User: The target is a bacterial HTH marR-type domain-containing protein, and the binder is a nanobody.

Target sequence: MSSRNKNDMKKNPVSENVQLRLEHFLPYRLSILTNKISASIADTYRGKFGLSITEWRIMAVLGEYPKISADEVSIKTQIEKSILSRAIAKLLLRKLIEREFSKTDRRRSILTLTASGMSVYEEVVPLALQYESQLLKCFSGSEYEQFSKLLERLFQHVGKDSAQIL

Starting nanobody: QVQLQESGGGLVQAGGSLRLSCAASGSESRIIMMGWYRQAPGKQREFVAISTVSGTFLAGSVKGRFTISRDNAKNTVYLQMNSLEPEDTAVYYCNVFGEDGAYWGQGTQVTVSA

In silico complex, binder last:
Amino acid sequence: MSSRNKNDMKKNPVSENVQLRLEHFLPYRLSILTNKISASIADTYRGKFGLSITEWRIMAVLGEYPKISADEVSIKTQIEKSILSRAIAKLLLRKLIEREFSKTDRRRSILTLTASGMSVYEEVVPLALQYESQLLKCFSGSEYEQFSKLLERLFQHVGKDSAQIL
Amino acid sequence: QVQLQESGGGLVQAGGSLRLSCAASGSESRIIMMGWYRQAPGKQREFVAISTVSGTFLAGSVKGRFTISRDNAKNTVYLQMNSLEPEDTAVYYCNVFGEDGAYWGQGTQVTVSA
Repeated sequence: MSSRNKNDMKKNPVSENVQLRLEHFLPYRLSILTNKISASIADTYRGKFGLSITEWRIMAVLGEYPKISADEVSIKTQIEKSILSRAIAKLLLRKLIEREFSKTDRRRSILTLTASGMSVYEEVVPLALQYESQLLKCFSGSEYEQFSKLLERLFQHVGKDSAQIL
Repeated sequence: QVQLQESGGGLVQAGGSLRLSCAASGSESRIIMMGWYRQAPGKQREFVAISTVSGTFLAGSVKGRFTISRDNAKNTVYLQMNSLEPEDTAVYYCNVFGEDGAYWGQGTQVTVSA
């Protein structure tokens, strides 16, 4: 059997660790953290209101930004349009949101929370804020401030690089 | 050990105003969240207002009439209650969450007469 070439492994600065280590890979770590946090927040609304995470995110955006288009919701949530469309249809069926079509383009619509949707939103938000407070007990005030600044820095950096996708 | 001192309750006529305050003392622990809940006779305790690092939020029933504010230097939260209605009659509880857990005030009575 031919020996594995030792020189190839020593010449490659990452030769001994050629496989991806997910728990050390920042995009994976962020994805897992986000999934855990979203699932925990969903515990405040899933059982009582029957909302998916996607449906809640749409409602949360509309609670802050009333009367915006589905395209604007897609931009603010970073949810792919086909997934977003299905969640919007479910929210419309439950009368938690309502839709008004543009007079000039009937394919463009404006979304808004109904009175029932606003009631759900107003019940969930304080529970979500309480969860955030419990989450943040692991930081000192100065640690949170630094974390928040670093998170914003990374967020801005990703926005610039996404225009150069290959 | 956190001690909560609530004040500012009392009797007021409908349309009047009151300002509740809640001072947290006896601890050097970081206070992460401060808020207000209320309980009317025969009802469950309900959310009124919360102040966190992410901002403030008020229950829909009091939005536009009540304001929550916080003085971090004094570890004190305020609830400014304007345009009071008889339906606002309740015992108001301060709620504080710090690094070592949650604390509740003893409650202060607010009574709004017609």

How does this design sit on the target?

Model: The structures and binding outcomes here are all computed, not measured. Numbering is sequential along each chain.

The nanobody covers a mostly helical stretch, from target Y121 to Y144. At one end, its F57 lies against Y121, E122, V125 and P126, while F47 meets P126 and I50 meets L129. In the middle, binder Y37 and S54 hydrogen-bond to Q130 and E132, respectively, and I32 and F97 rest near S133 and K137. At the other end, binder R30 reaches the F139–S140 loop and V53 touches Y144.

User: What does the replacement E99->Q in CDR3 do?

Model: The variant is predicted to bind better and becomes the baseline, the design that later variants build on and are compared with. E99 only grazes target K137, F139 and S140, whereas Q99 hydrogen-bonds to the backbone of K137 and F139. Binder I32 also gains contact with L136. The likely reason is that an amide can donate hydrogen bonds to backbone carbonyls, which a carboxylate cannot.

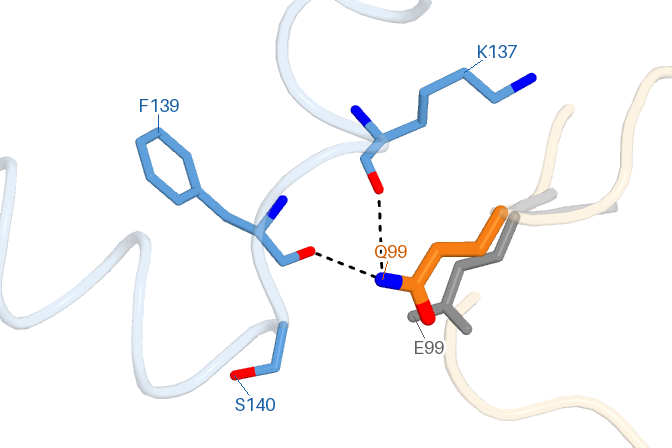
E99->Q beside target K137, F139 and S140, with the old side chain gray, the new one orange and target residues blue. Dashes in these pictures mark polar contacts in a single prediction; a bond that most other predictions lack is treated as absent in the text.

User: And T52->H in CDR2?

Model: Predicted binding is much weaker. T52 skims target L129, E132 and S133, while H52 presses against L129 and E132 and hydrogen-bonds to S133 and the L129 backbone. Binder I50 and G60 gain contacts too, so the contacts don't explain the loss. Perhaps the ring is too bulky here.

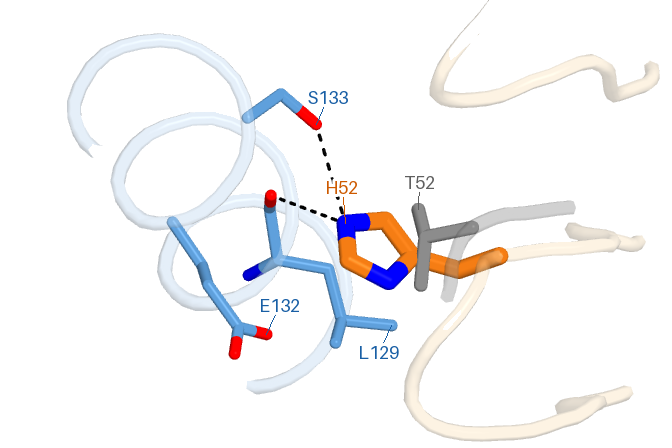
T52->H with target L129, E132 and S133.

User: What about R30->F in CDR1?

Model: Predicted affinity is essentially unchanged. In the baseline, R30 hydrogen-bonds to the backbone of target L136 and F139 and lies along S140 and G141. F30 gives up those bonds, stays against S140 and G141, and reaches Y144. The aromatic contact may make up for the lost polar ones.

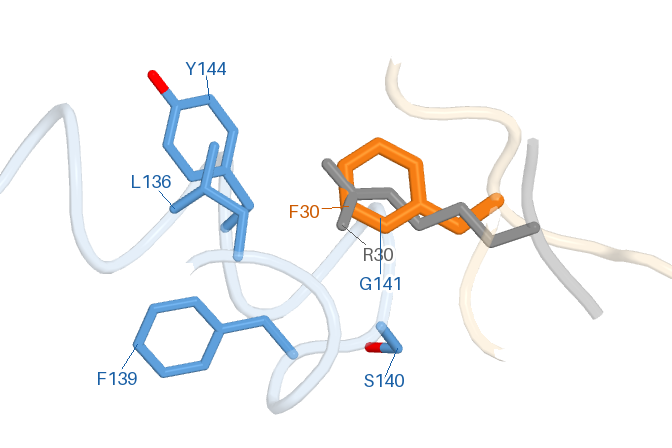
R30->F with target L136, F139, S140, G141 and Y144.

User: How does R30->K compare?

Model: It scores far below the baseline. K30 loses arginine's backbone bonds and only brushes target G141, and binder Q99 loses its bond to K137. Positive charge alone is apparently not enough: lysine offers neither arginine's flat, hydrogen-bonding head nor a ring to lay on the loop.

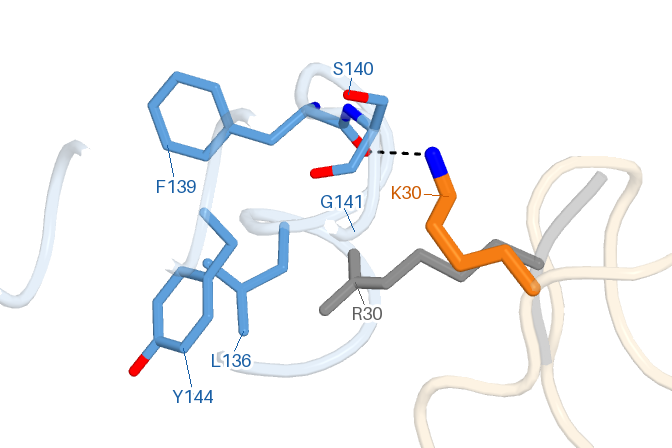
R30->K with target L136, F139, S140, G141 and Y144.

User: What if I32->V in CDR1 comes together with S54->G in CDR2?

Model: The pair is predicted to bind far worse. In the baseline, I32 rests on target S133, L136 and K137, and S54 hydrogen-bonds to E132. Valine is shorter and glycine has no hydroxyl, but the variant cannot be placed reliably on the target, so its contacts are unknown. Neither replacement can be blamed individually.

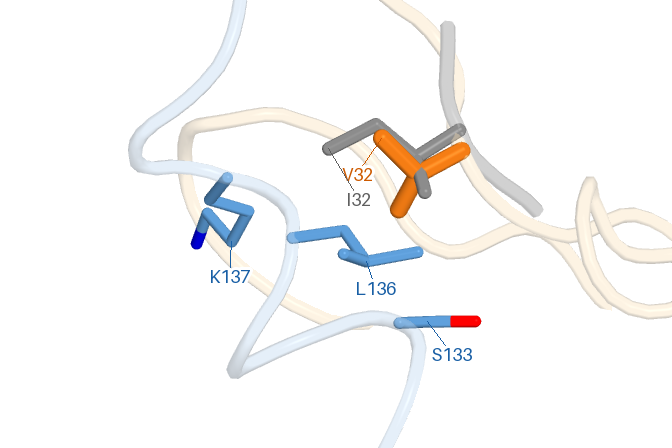
I32->V with target S133, L136 and K137.

User: How does F97->I in CDR3 fare?

Model: Predicted affinity increases, and I97 joins Q99 in the baseline. Both side chains lie against target S133, Q134 and K137, and binder Q99 actually loses its bond to the K137 backbone. The contacts offer no clear reason for the gain, though a compact, branched side chain may fit this helix face more comfortably than a ring.

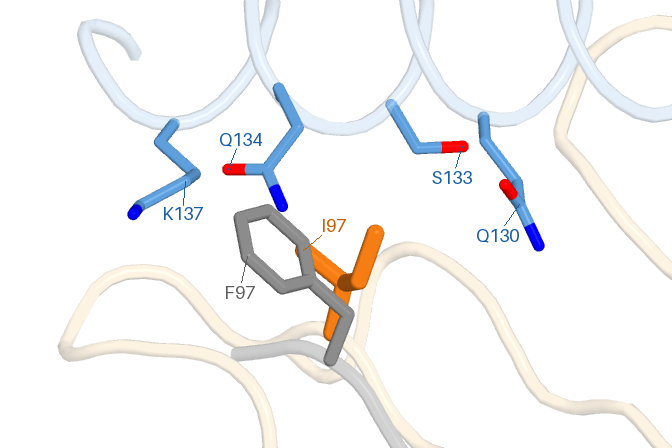
F97->I with target Q130, S133, Q134 and K137.

User: What happens with A102->I, also in CDR3?

Model: It scores level with the baseline. Alanine and isoleucine both make only glancing contact with target Q134, so the added hydrophobic bulk seems to find nothing to cover.

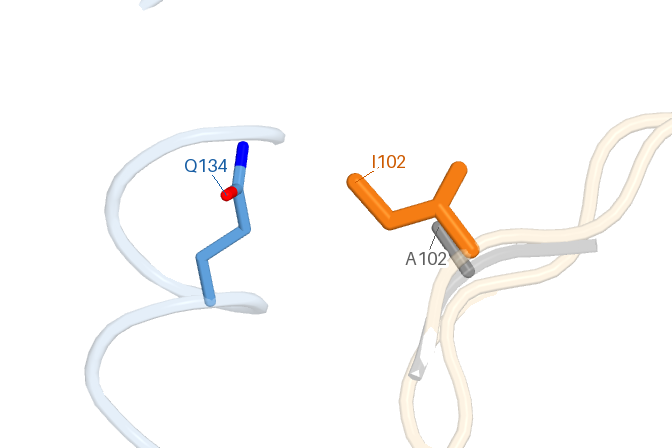
A102->I with target Q134.

User: And T52->S in CDR2?

Model: Predicted binding stays about the same. Like threonine, serine sits at the fringe of target L129, E132 and S133. The methyl group appears dispensable, and the contrast with histidine suggests that this position suits a small residue.

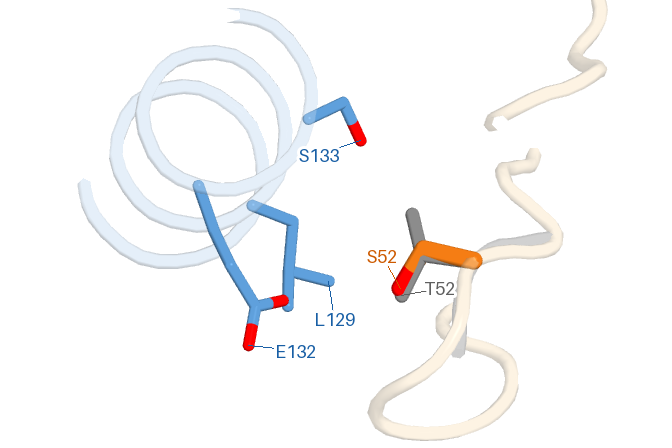
T52->S with target L129, E132 and S133.

User: What does I32->P in CDR1 do?

Model: This variant is predicted to bind worse. Where I32 covers target S133, L136 and K137, proline just grazes S133. Binder V53 also loses contact with L136, although I97 gains Q130. Proline probably lacks the reach to cover the hydrophobic L136, and it may also constrain the loop.

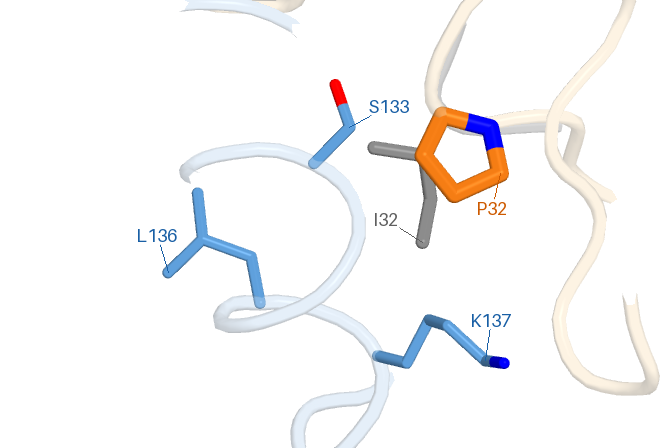
I32->P with target S133, L136 and K137.

User: What about Q99->R in CDR3?

Model: There is no real change in predicted affinity. Q99 hydrogen-bonds to the backbone of target F139, and R99 bonds to that of K137 instead. Both can donate to a carbonyl, which the original glutamate cannot, so that ability seems to matter more than the exact partner.

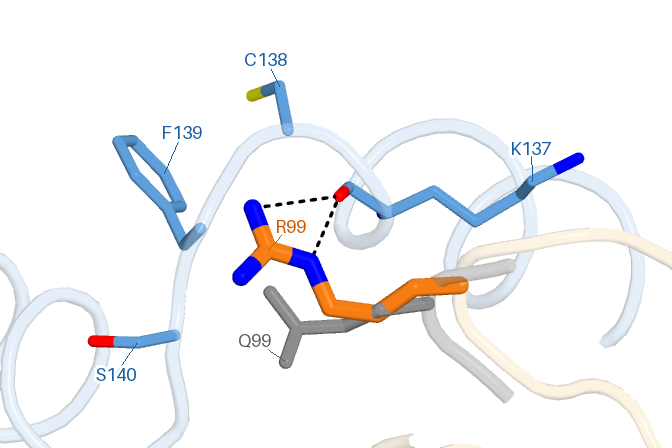
Q99->R with target K137, C138, F139 and S140.

User: And its neighbor, with G98->A?

Model: The variant is predicted to bind about as well as the baseline. Either residue is only marginally in touch with target K137, so the extra methyl seems to be tolerated without contributing.

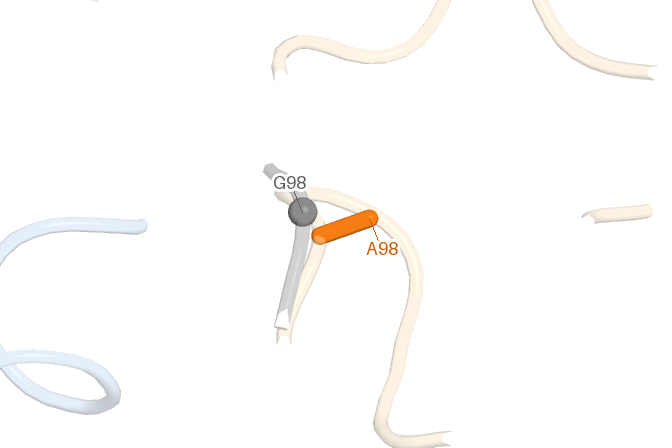
G98->A, with no target residue near enough to be drawn.

User: How does F57->L in CDR2 turn out?

Model: Predicted affinity decreases sharply. F57 spans target Y121, E122, V125 and P126. Leucine keeps V125 and P126 and picks up L129, but loses Y121 and E122, and a regained bond from binder Q99 to K137 does not compensate. This patch appears to need the breadth of an aromatic ring as well as its hydrophobicity.

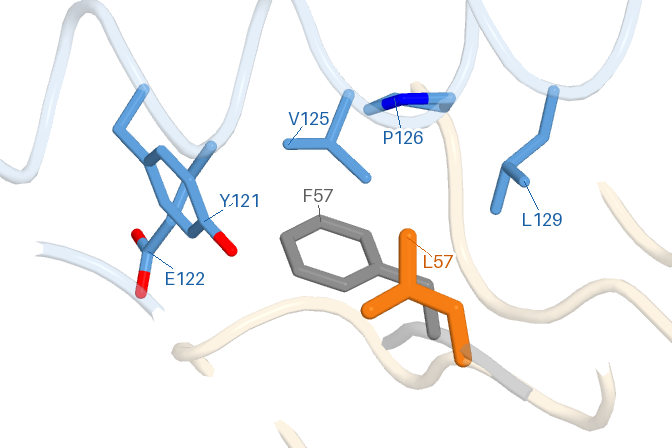
F57->L with target Y121, E122, V125, P126 and L129.

User: What does G101->D in CDR3 bring?

Model: Predicted binding is much the same. Aspartate could in principle pair with target K137, but like glycine it stays at the edge of that residue and forms no salt bridge. A nearby opposite charge seems to add little without the right geometry.

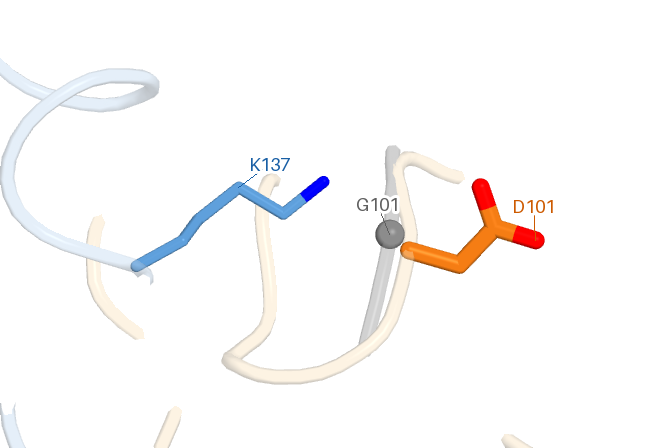
G101->D with target K137.

User: What about R30->W in CDR1 together with A102->D in CDR3?

Model: Predicted binding is stronger, and both replacements enter the baseline. R30 has a backbone bond to target L136 and touches S140 and G141, while W30 spreads its large ring across L136, F139, S140, G141 and Y144. A102 hardly reaches Q134, while D102 hydrogen-bonds to it and forms a salt bridge with K137. Binder I97 loses contact with K137. Wider coverage of the loop and the new polar pairing are both plausible causes, and this variant cannot separate them.

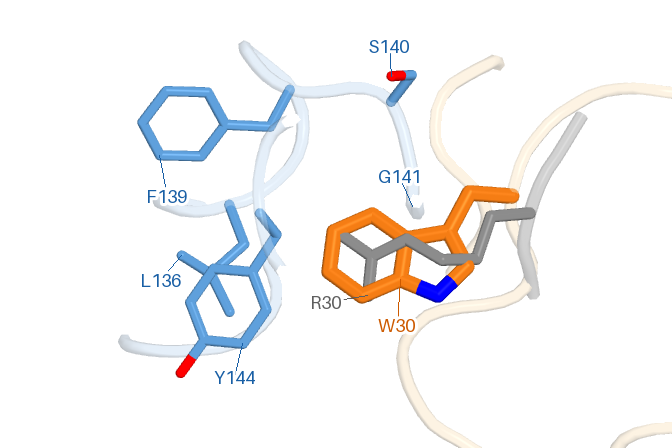
R30->W with target L136, F139, S140, G141 and Y144.

User: And M33->V in CDR1?

Model: It scores below the baseline. Both residues touch target S133, but binder I97 loses contact with Q134. The effect may be indirect, with the long, flexible methionine holding CDR3 in place better than the short, branched valine does.

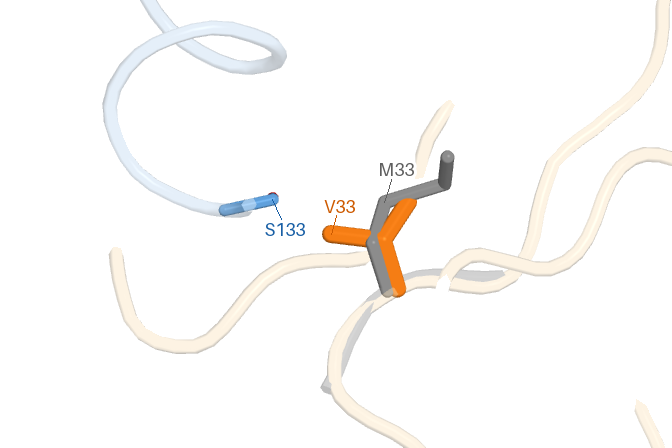
M33->V with target S133.

User: What happens with D102->Q in CDR3?

Model: Predicted affinity holds steady. Q102 keeps the hydrogen bond to target Q134 and gives up the salt bridge with K137, while binder I97 regains contact with that lysine. The negative charge therefore looks optional.

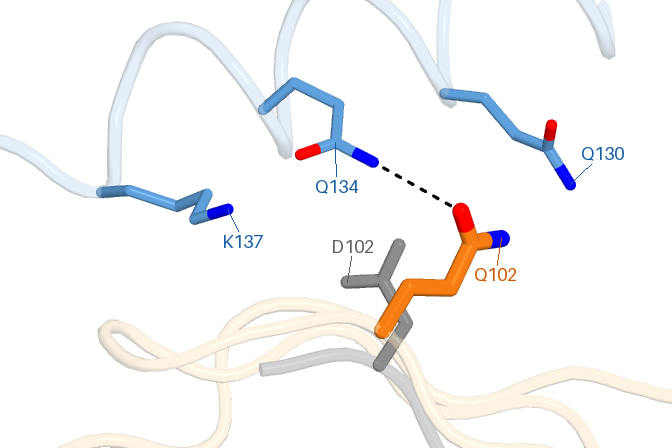
D102->Q with target Q130, Q134 and K137.

User: And D102->N?

Model: It scores on a par with the baseline. Asparagine, close to aspartate in shape, keeps the bond to target Q134 and meets K137 with a hydrogen bond in place of the salt bridge. Aspartate, glutamine and asparagine all bond to Q134, which may be why they are interchangeable.

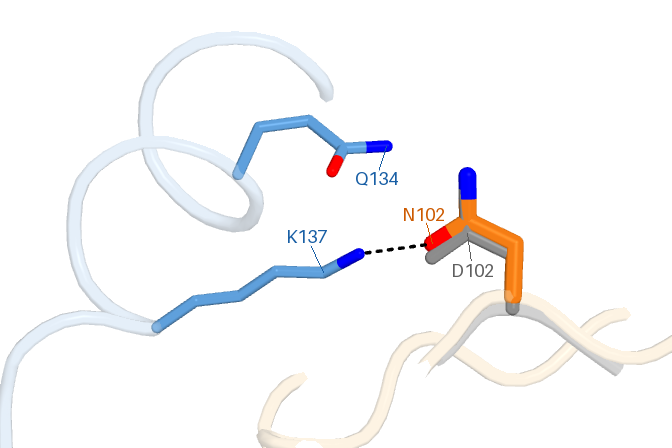
D102->N with target Q134 and K137.

User: Which design comes out best overall?

Model: The one carrying E99->Q, F97->I, R30->W and A102->D. It is predicted to bind far better than the starting nanobody, and its interface is modelled with confidence.

Final nanobody: QVQLQESGGGLVQAGGSLRLSCAASGSESWIIMMGWYRQAPGKQREFVAISTVSGTFLAGSVKGRFTISRDNAKNTVYLQMNSLEPEDTAVYYCNVIGQDGDYWGQGTQVTVSA

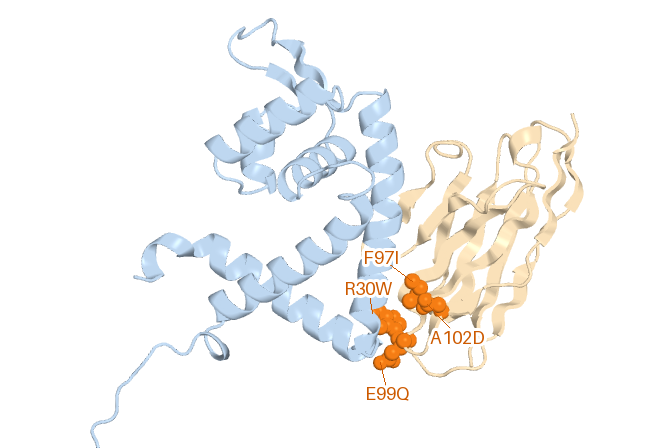
The whole final complex, with the target pale blue, the binder pale orange and side chains that differ from the start as orange spheres.

User: So what does this target want from a binder?

Model: The predictions favor broad side chains at both ends of the site. Binder position 57 needs an aromatic ring over target Y121, E122, V125 and P126, where leucine falls well short. Position 30 suits a flat group against the loop around S140. Arginine and phenylalanine do about equally well, and the best design has tryptophan, though its share of the gain is unresolved.

Between those ends, the predictions favor isoleucine at binder positions 32 and 97, against the helix from target S133 to K137, with methionine at 33 and a small residue at 52. Position 99 suits a hydrogen-bond donor for the backbone around K137 and F139. Position 102 accepts an acid or amide that bonds to Q134, while the replacements tried at 98 and 101 make little difference. The best design also retains the bonds from binder Y37 to Q130 and S54 to E132, and the hydrophobic contacts of F47, I50 and V53, though none of these is tested alone.

Besides leucine at 57, the choices to avoid on these predictions are lysine at 30, proline at 32, valine at 33, histidine at 52, glutamate at 99, and valine at 32 combined with glycine at 54.